# Fitting a two-helix minibinder to GrpE

A helical surface that mixes methionines and branched hydrocarbons with glutamates and lysines poses a chemical problem: a partner has to cover the greasy side chains without stranding the neighboring charges away from water. The target here, nucleotide exchange factor GrpE from Methanomassiliicoccales, offers such a surface.

Target sequence, possibly a single domain of the protein: MTLTLDEELENYRNREAYNRAMEKAIPVAEKIAMEKAMEKAMEEASETIIEEISKVTLNVMDSLDITIDEALGIMDLEEPMRSKVYEKVNEKNSER

Starting binder, 81 residues: MRSRERRARLVAAFAERKRGRRALVSELNRDLRRARRDGDGDPSDVVRRYMRIRRRVFREALEQLSESAAAVRRRIAEDDD

Backbone model:
Amino acid sequence: MTLTLDEELENYRNREAYNRAMEKAIPVAEKIAMEKAMEKAMEEASETIIEEISKVTLNVMDSLDITIDEALGIMDLEEPMRSKVYEKVNEKNSER
Amino acid sequence: MRSRERRARLVAAFAERKRGRRALVSELNRDLRRARRDGDGDPSDVVRRYMRIRRRVFREALEQLSESAAAVRRRIAEDDD
């Protein structure tokens, strides 16, 4: 896994571009819309993480032939992530 | 329009890291198949290693996104004066 350093540099550049744009005066309505957009981006990132972990959890359960609780224990997930993944995995399993 | 574009850029930046996360999952799946098929090594250790690396990469990405969100909120508060 050697891509993390390049990702960190790209993240820095994106942050810099964002900050420069914000240095210009932004009307109040645009500032409110920007704040909502940032909240939505954080929600989407969190949902993506839960989905990705849930798929891994299912694969671990299948590969090791173990229960969801055993898989979550091996993965050492902490709350609140553990509960969110548990619910998501049960949703995926109920479709069988 | 501008705020919609900024959200799209931030989401795209997080999505670009998705290729690295998918590669990590592919490595996990490959290692699990090897451990199961060959009986060599402990599959639980393979999973634990994956989770250790994943936590670091995802935490760093989310922290940068959260820092950008905090910066926006501070500038909005400063401009209210």

Every structure and effect described here comes from computational prediction, not measurement. Each variant is compared with the baseline, the best design so far. The first baseline is the starting binder, which cannot be placed reliably on the target.

## M51A

M51 lies in binder helix 2, with no known partners in the unplaced starting design. The model reports impaired binding for M51A, so methionine stays. The variant also lacks a reliable pose, and contacts cannot explain the loss.

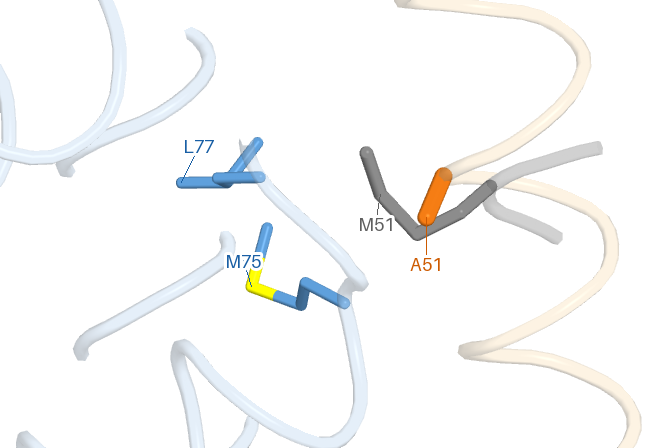
M51A beside target M75 and L77, with the old side chain gray, the new one orange and target residues blue. Here and below, any dashes link polar atoms that lie close in one sampled model; some don't hold up in repeat predictions, and the text doesn't count them.

## R17F

R17, in binder helix 1, likewise has no assignable contacts. Introducing R17F lowers predicted affinity, and the mutation is dropped. Placement remains uncertain, leaving the cause open.

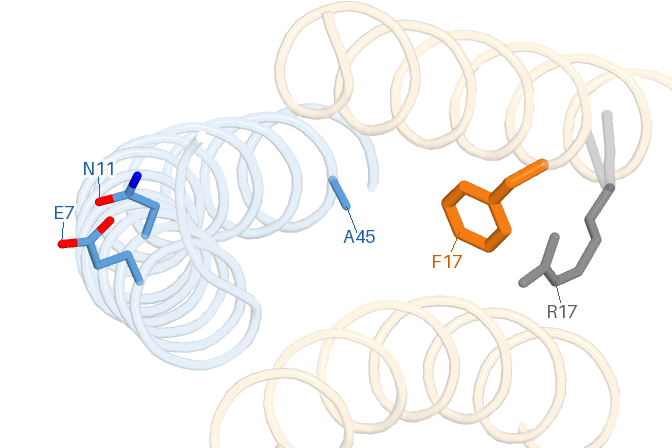
R17F with target E7, N11 and A45.

## R7F

R7 sits earlier in binder helix 1, its partners also unknown. The computed outcome of R7F is improved engagement, and this variant becomes the baseline. A defined pose emerges, with F7 against target M38, A41 and M42. An aromatic ring probably suits this nonpolar patch better than a charged arginine does.

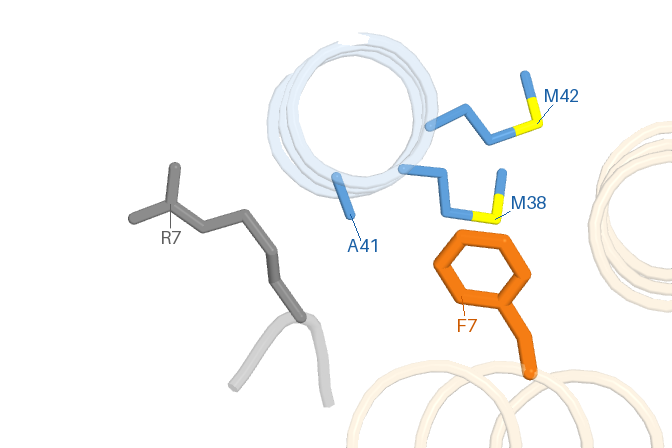
R7F with target M38, A41 and M42, the old binder superimposed on the new pose.

## V25A

V25 in binder helix 1 rests against target V56. Modelled binding is impaired by V25A, so valine is kept. Alanine makes no lasting contact, probably because its lone methyl group falls short of the target.

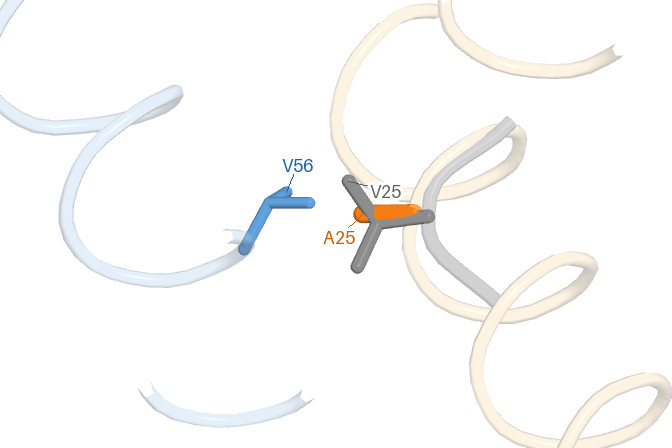
V25A with target V56.

## R54G

R54 in binder helix 2 forms a salt bridge with target E52 and leans on target I53. Introducing R54G sharply lowers predicted affinity, and the baseline stands. The pose becomes uncertain. Glycine removes both the charge and the packing surface, and may also loosen the helix.

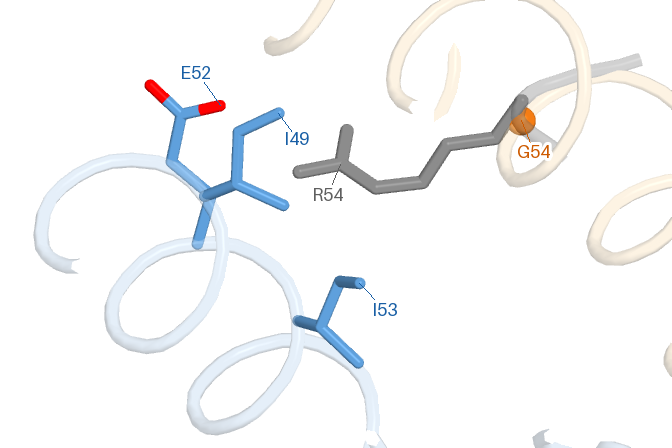
R54G with target I49, E52 and I53.

## Y50I

Y50 in binder helix 2 contacts target V56. The computed outcome of Y50I is a large loss, so tyrosine remains. The variant has no dependable placement; the shorter, branched isoleucine may be unable to fill the ring's space.

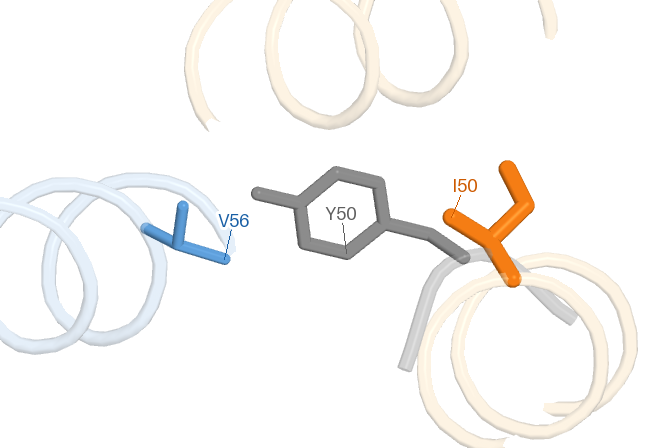
Y50I with target V56.

## F14L

F14 in binder helix 1 covers target A45, T48 and I49. The model gives severely impaired binding for F14L, which is discarded. No clear pose survives. Since leucine is also hydrophobic, the ring's size and flat shape probably matter.

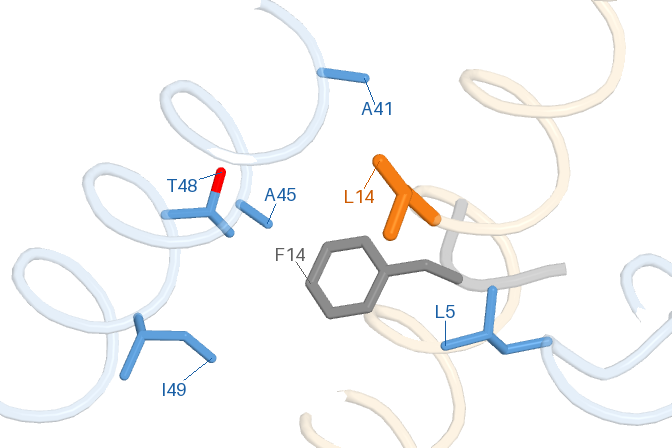
F14L with target L5, A41, A45, T48 and I49.

## V72S

V72 in binder helix 2 nestles against target M34 and M38. Introducing V72S greatly lowers expected affinity, and valine stays. The binder loses its defined position, plausibly because a small polar hydroxyl is a poor partner for methionines.

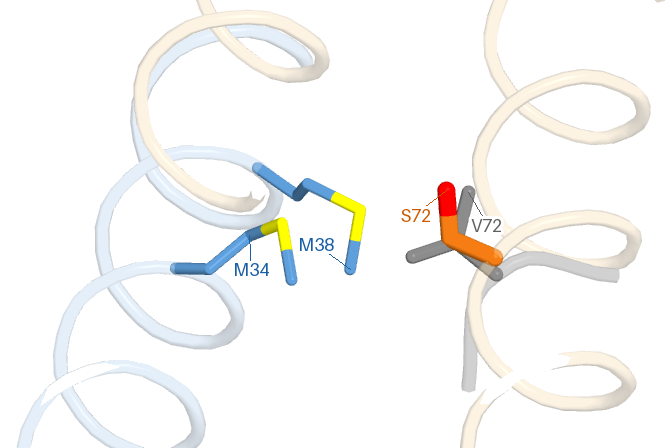
V72S with target M34 and M38, the variant superimposed on the earlier pose.

## R17K+V57Y+A69G

Binder R17 (helix 1) and V57 (helix 2) have no persistent target partners, while A69 (helix 2) grazes target M38. The predicted outcome of R17K+V57Y+A69G is a large loss, and none is retained. The pose is unresolved. A bulky tyrosine or a flexible glycine could disturb helix 2, but their effects cannot be separated.

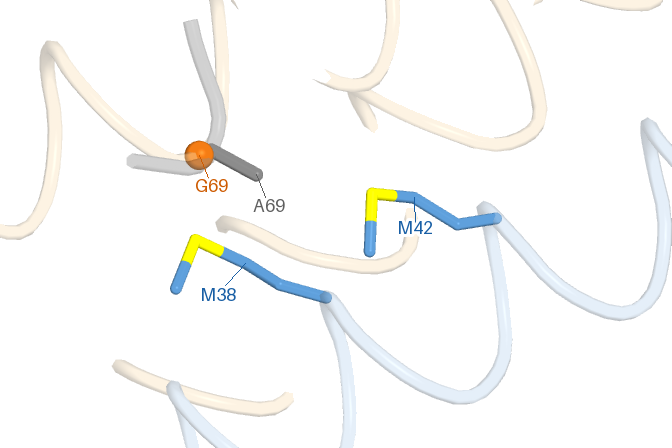
A69G with target M38 and M42, the variant superimposed on the earlier pose.

## L28V

L28 in binder helix 1 presses on target V56. Modelled binding is much poorer with L28V, so the baseline holds. The variant cannot be placed with confidence, perhaps because valine has less reach and favors helices less than leucine.

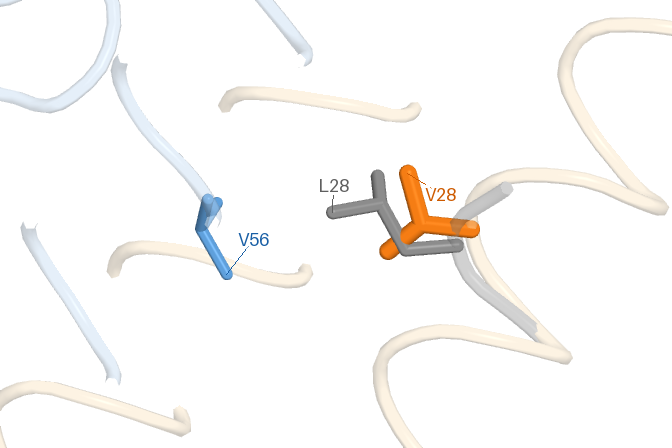
L28V with target V56, the variant superimposed on the earlier pose.

## R2S

R2, at the start of binder helix 1, makes no consistent target contact. Introducing R2S keeps predicted affinity about the same, and it is not adopted. Serine finds no partner either, suggesting that the position contributes little to the interface.

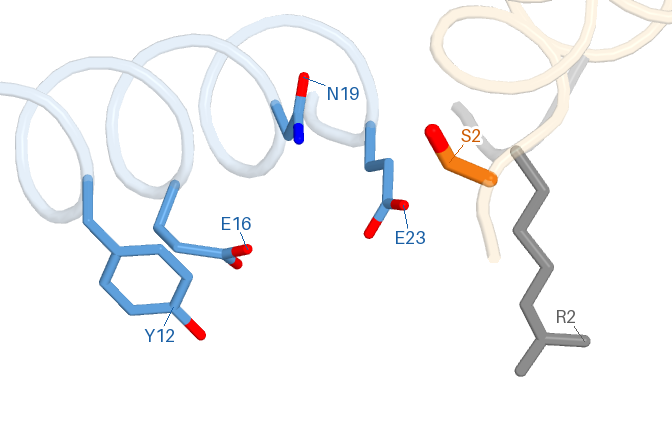
R2S with target Y12, E16, N19 and E23.

## E5M+F58W+L62M

Binder E5 (helix 1) has no stable target contact, whereas F58 and L62 (helix 2) both meet target I49. The computed outcome of E5M+F58W+L62M is a large loss, and the set is dropped. No reliable pose remains. Altered packing around target I49 is a possible cause, though no single mutation can be blamed.

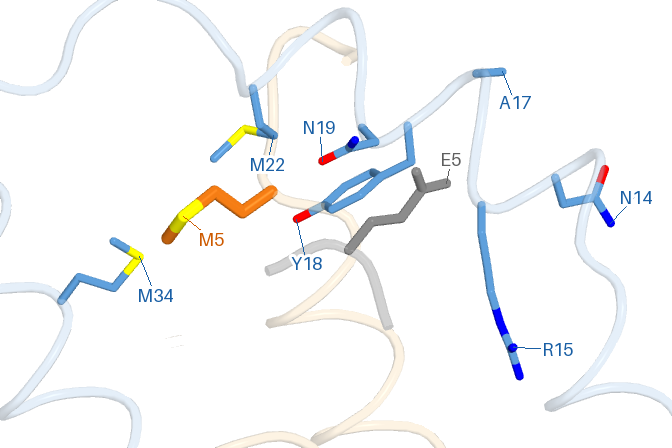
E5M with target N14, R15, A17, Y18, N19, M22 and M34, the variant superimposed on the earlier pose.

## E5R+M51Q+I76T

Binder E5 lacks a regular partner, while in helix 2, M51 touches target M75 and I76 lies against target K31 and E35. The model reports greatly impaired binding for E5R+M51Q+I76T, leaving the baseline in place. Placement becomes uncertain. Making two hydrophobic contact residues polar may be responsible, but the charge reversal could also contribute.

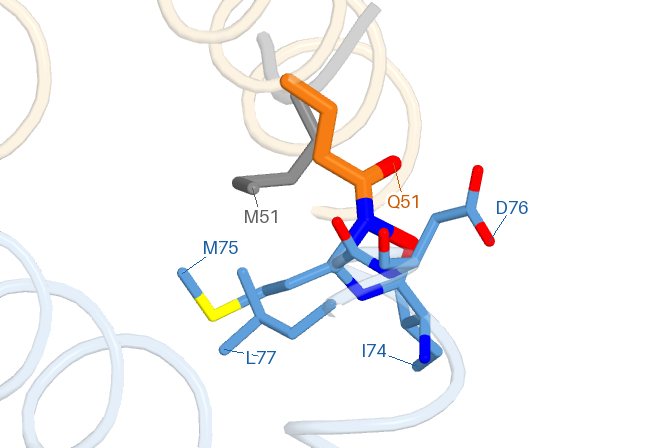
M51Q with target I74, M75, D76 and L77.

## E16D+L32M+F58D

In binder helix 1, E16 has no lasting target contact and L32 only brushes target N59, S63 and L64; in helix 2, F58 rests on target I49. Introducing E16D+L32M+F58D greatly raises predicted affinity, and all three enter the baseline.

The pose shifts. M32 settles against target V60 and S63, D58 still meets target I49, and D16 remains unengaged. Binder M51 gains target I53, while binder R4, F7 and L28 lose target M34, M42 and V56, respectively. Flexible methionine may fit its patch better, but no mutation is tested alone. Aspartate is an unusual neighbor for isoleucine, and the contacts do not reveal whether it helps.

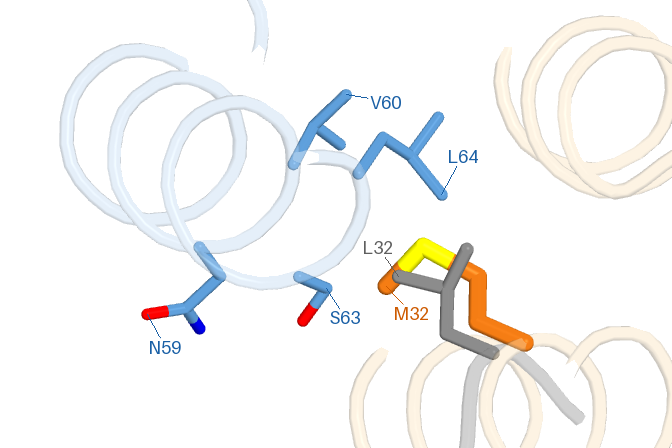
L32M with target N59, V60, S63 and L64.

## R73K

R73 in binder helix 2 lies against target M38. The computed outcome of R73K is essentially no change, so arginine stays. Lysine only skims target E35, while binder N29 gains a hydrogen bond to target N59. Keeping a long, positive side chain may be sufficient here.

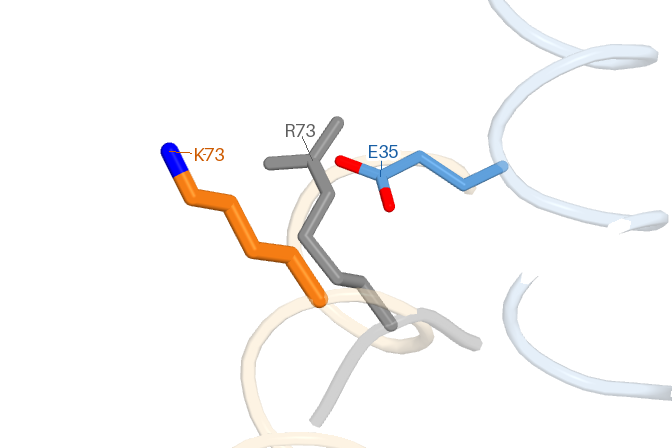
R73K with target E35, the old binder superimposed on the new pose.

## L24W

L24 in binder helix 1 has no persistent target contact. The model gives improved binding for L24W, which joins the baseline. Tryptophan itself only grazes target V56. Elsewhere, binder R4, F7 and M32 gain target M34, M42 and L64, while binder Y50, M51 and A69 lose target V56, I53 and M38, each respectively. The benefit may therefore be indirect, with the large ring adjusting how the helices sit.

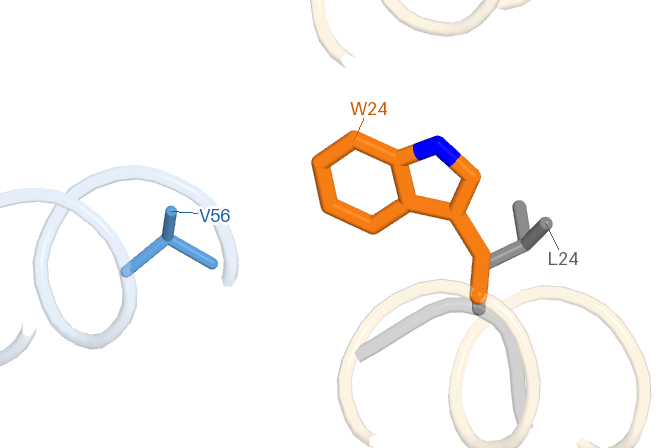
L24W with target V56.

## R48L

R48 in binder helix 2 leans against target I74. Introducing R48L sharply lowers predicted affinity, and arginine is retained. The pose is no longer dependable. The old contact does not explain this, since leucine can also pair with isoleucine; arginine's length or charge may matter.

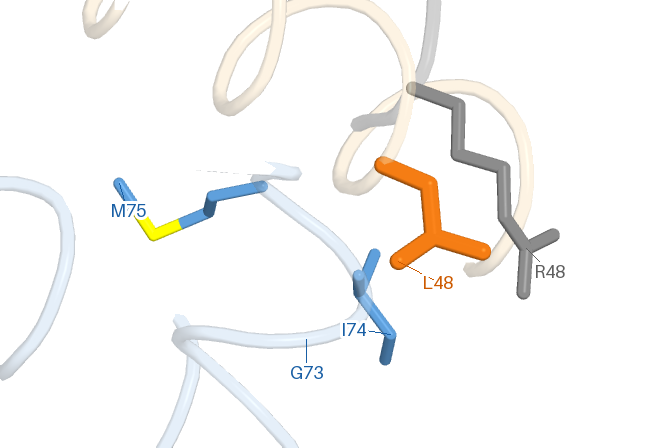
R48L with target G73, I74 and M75, the variant superimposed on the earlier pose.

## R22K

R22 in binder helix 1 has no regular target partner. The predicted outcome of R22K is little or no change, and the baseline is kept. Lysine is equally unengaged, as might be expected for a conservative swap away from the interface.

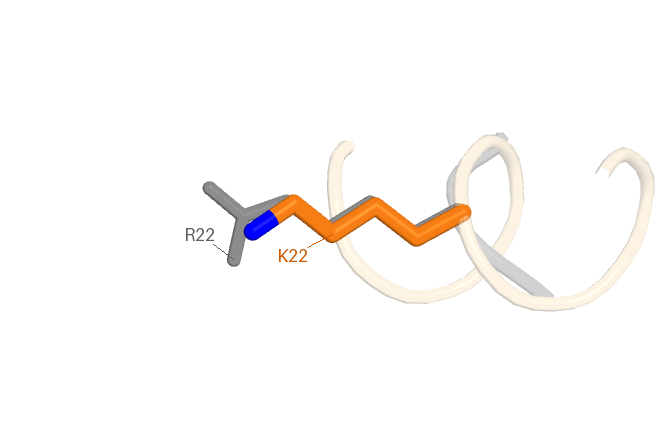
R22K, with no target residue near enough to draw.

## The resulting design

The best design overall carries R7F+E16D+L24W+L32M+F58D. Its predicted binding is far better than that of the starting binder, and its interface is modelled with confidence.

Final sequence: MRSRERFARLVAAFADRKRGRRAWVSELNRDMRRARRDGDGDPSDVVRRYMRIRRRVDREALEQLSESAAAVRRRIAEDDD

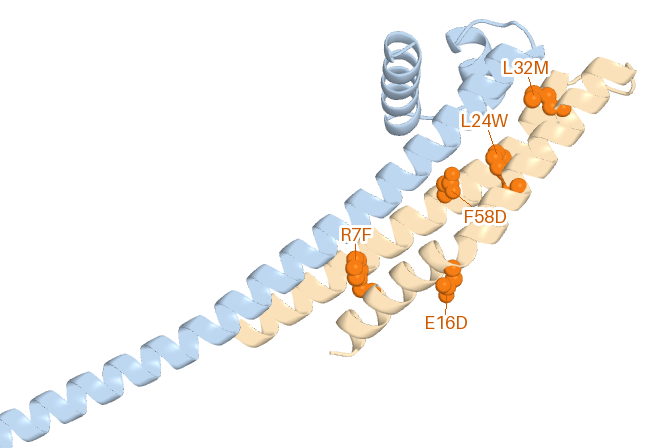
The final complex, with the target pale blue, the binder pale orange and side chains that differ from the start as orange spheres.

## What this target wants

The predictions favor hydrophobic side chains of sufficient reach along the target's helical surface. On binder helix 1, that means phenylalanine at 7 for target M38, A41 and M42, phenylalanine at 14 for target A45, T48 and I49, and valine at 25 for target V56. Tryptophan is favored at binder position 24 despite its light contact. Binder M32 covers target V60, S63 and L64, though it is supported only together with D16 and D58. On helix 2, nonpolar V72 is preferred to serine beside target M38.

The predictions also favor arginine at binder positions 54, opposite target E52, and 48, against target I74. Further modelled salt bridges join binder R21, R55 and R73 to target carboxylates, and binder D80 to target K31, but their separate contributions are not established.

The changes to avoid are shrinking binder F14, V25, L28 or Y50, making V72 polar, and stripping R48 or R54 of their long, charged side chains. The evidence for L28 and Y50 comes from an earlier pose, in which both contact target V56. Added hydrophobicity is not favored everywhere, as R17F and R48L show, and the mild swaps at binder positions 2 and 22 offer no predicted gain.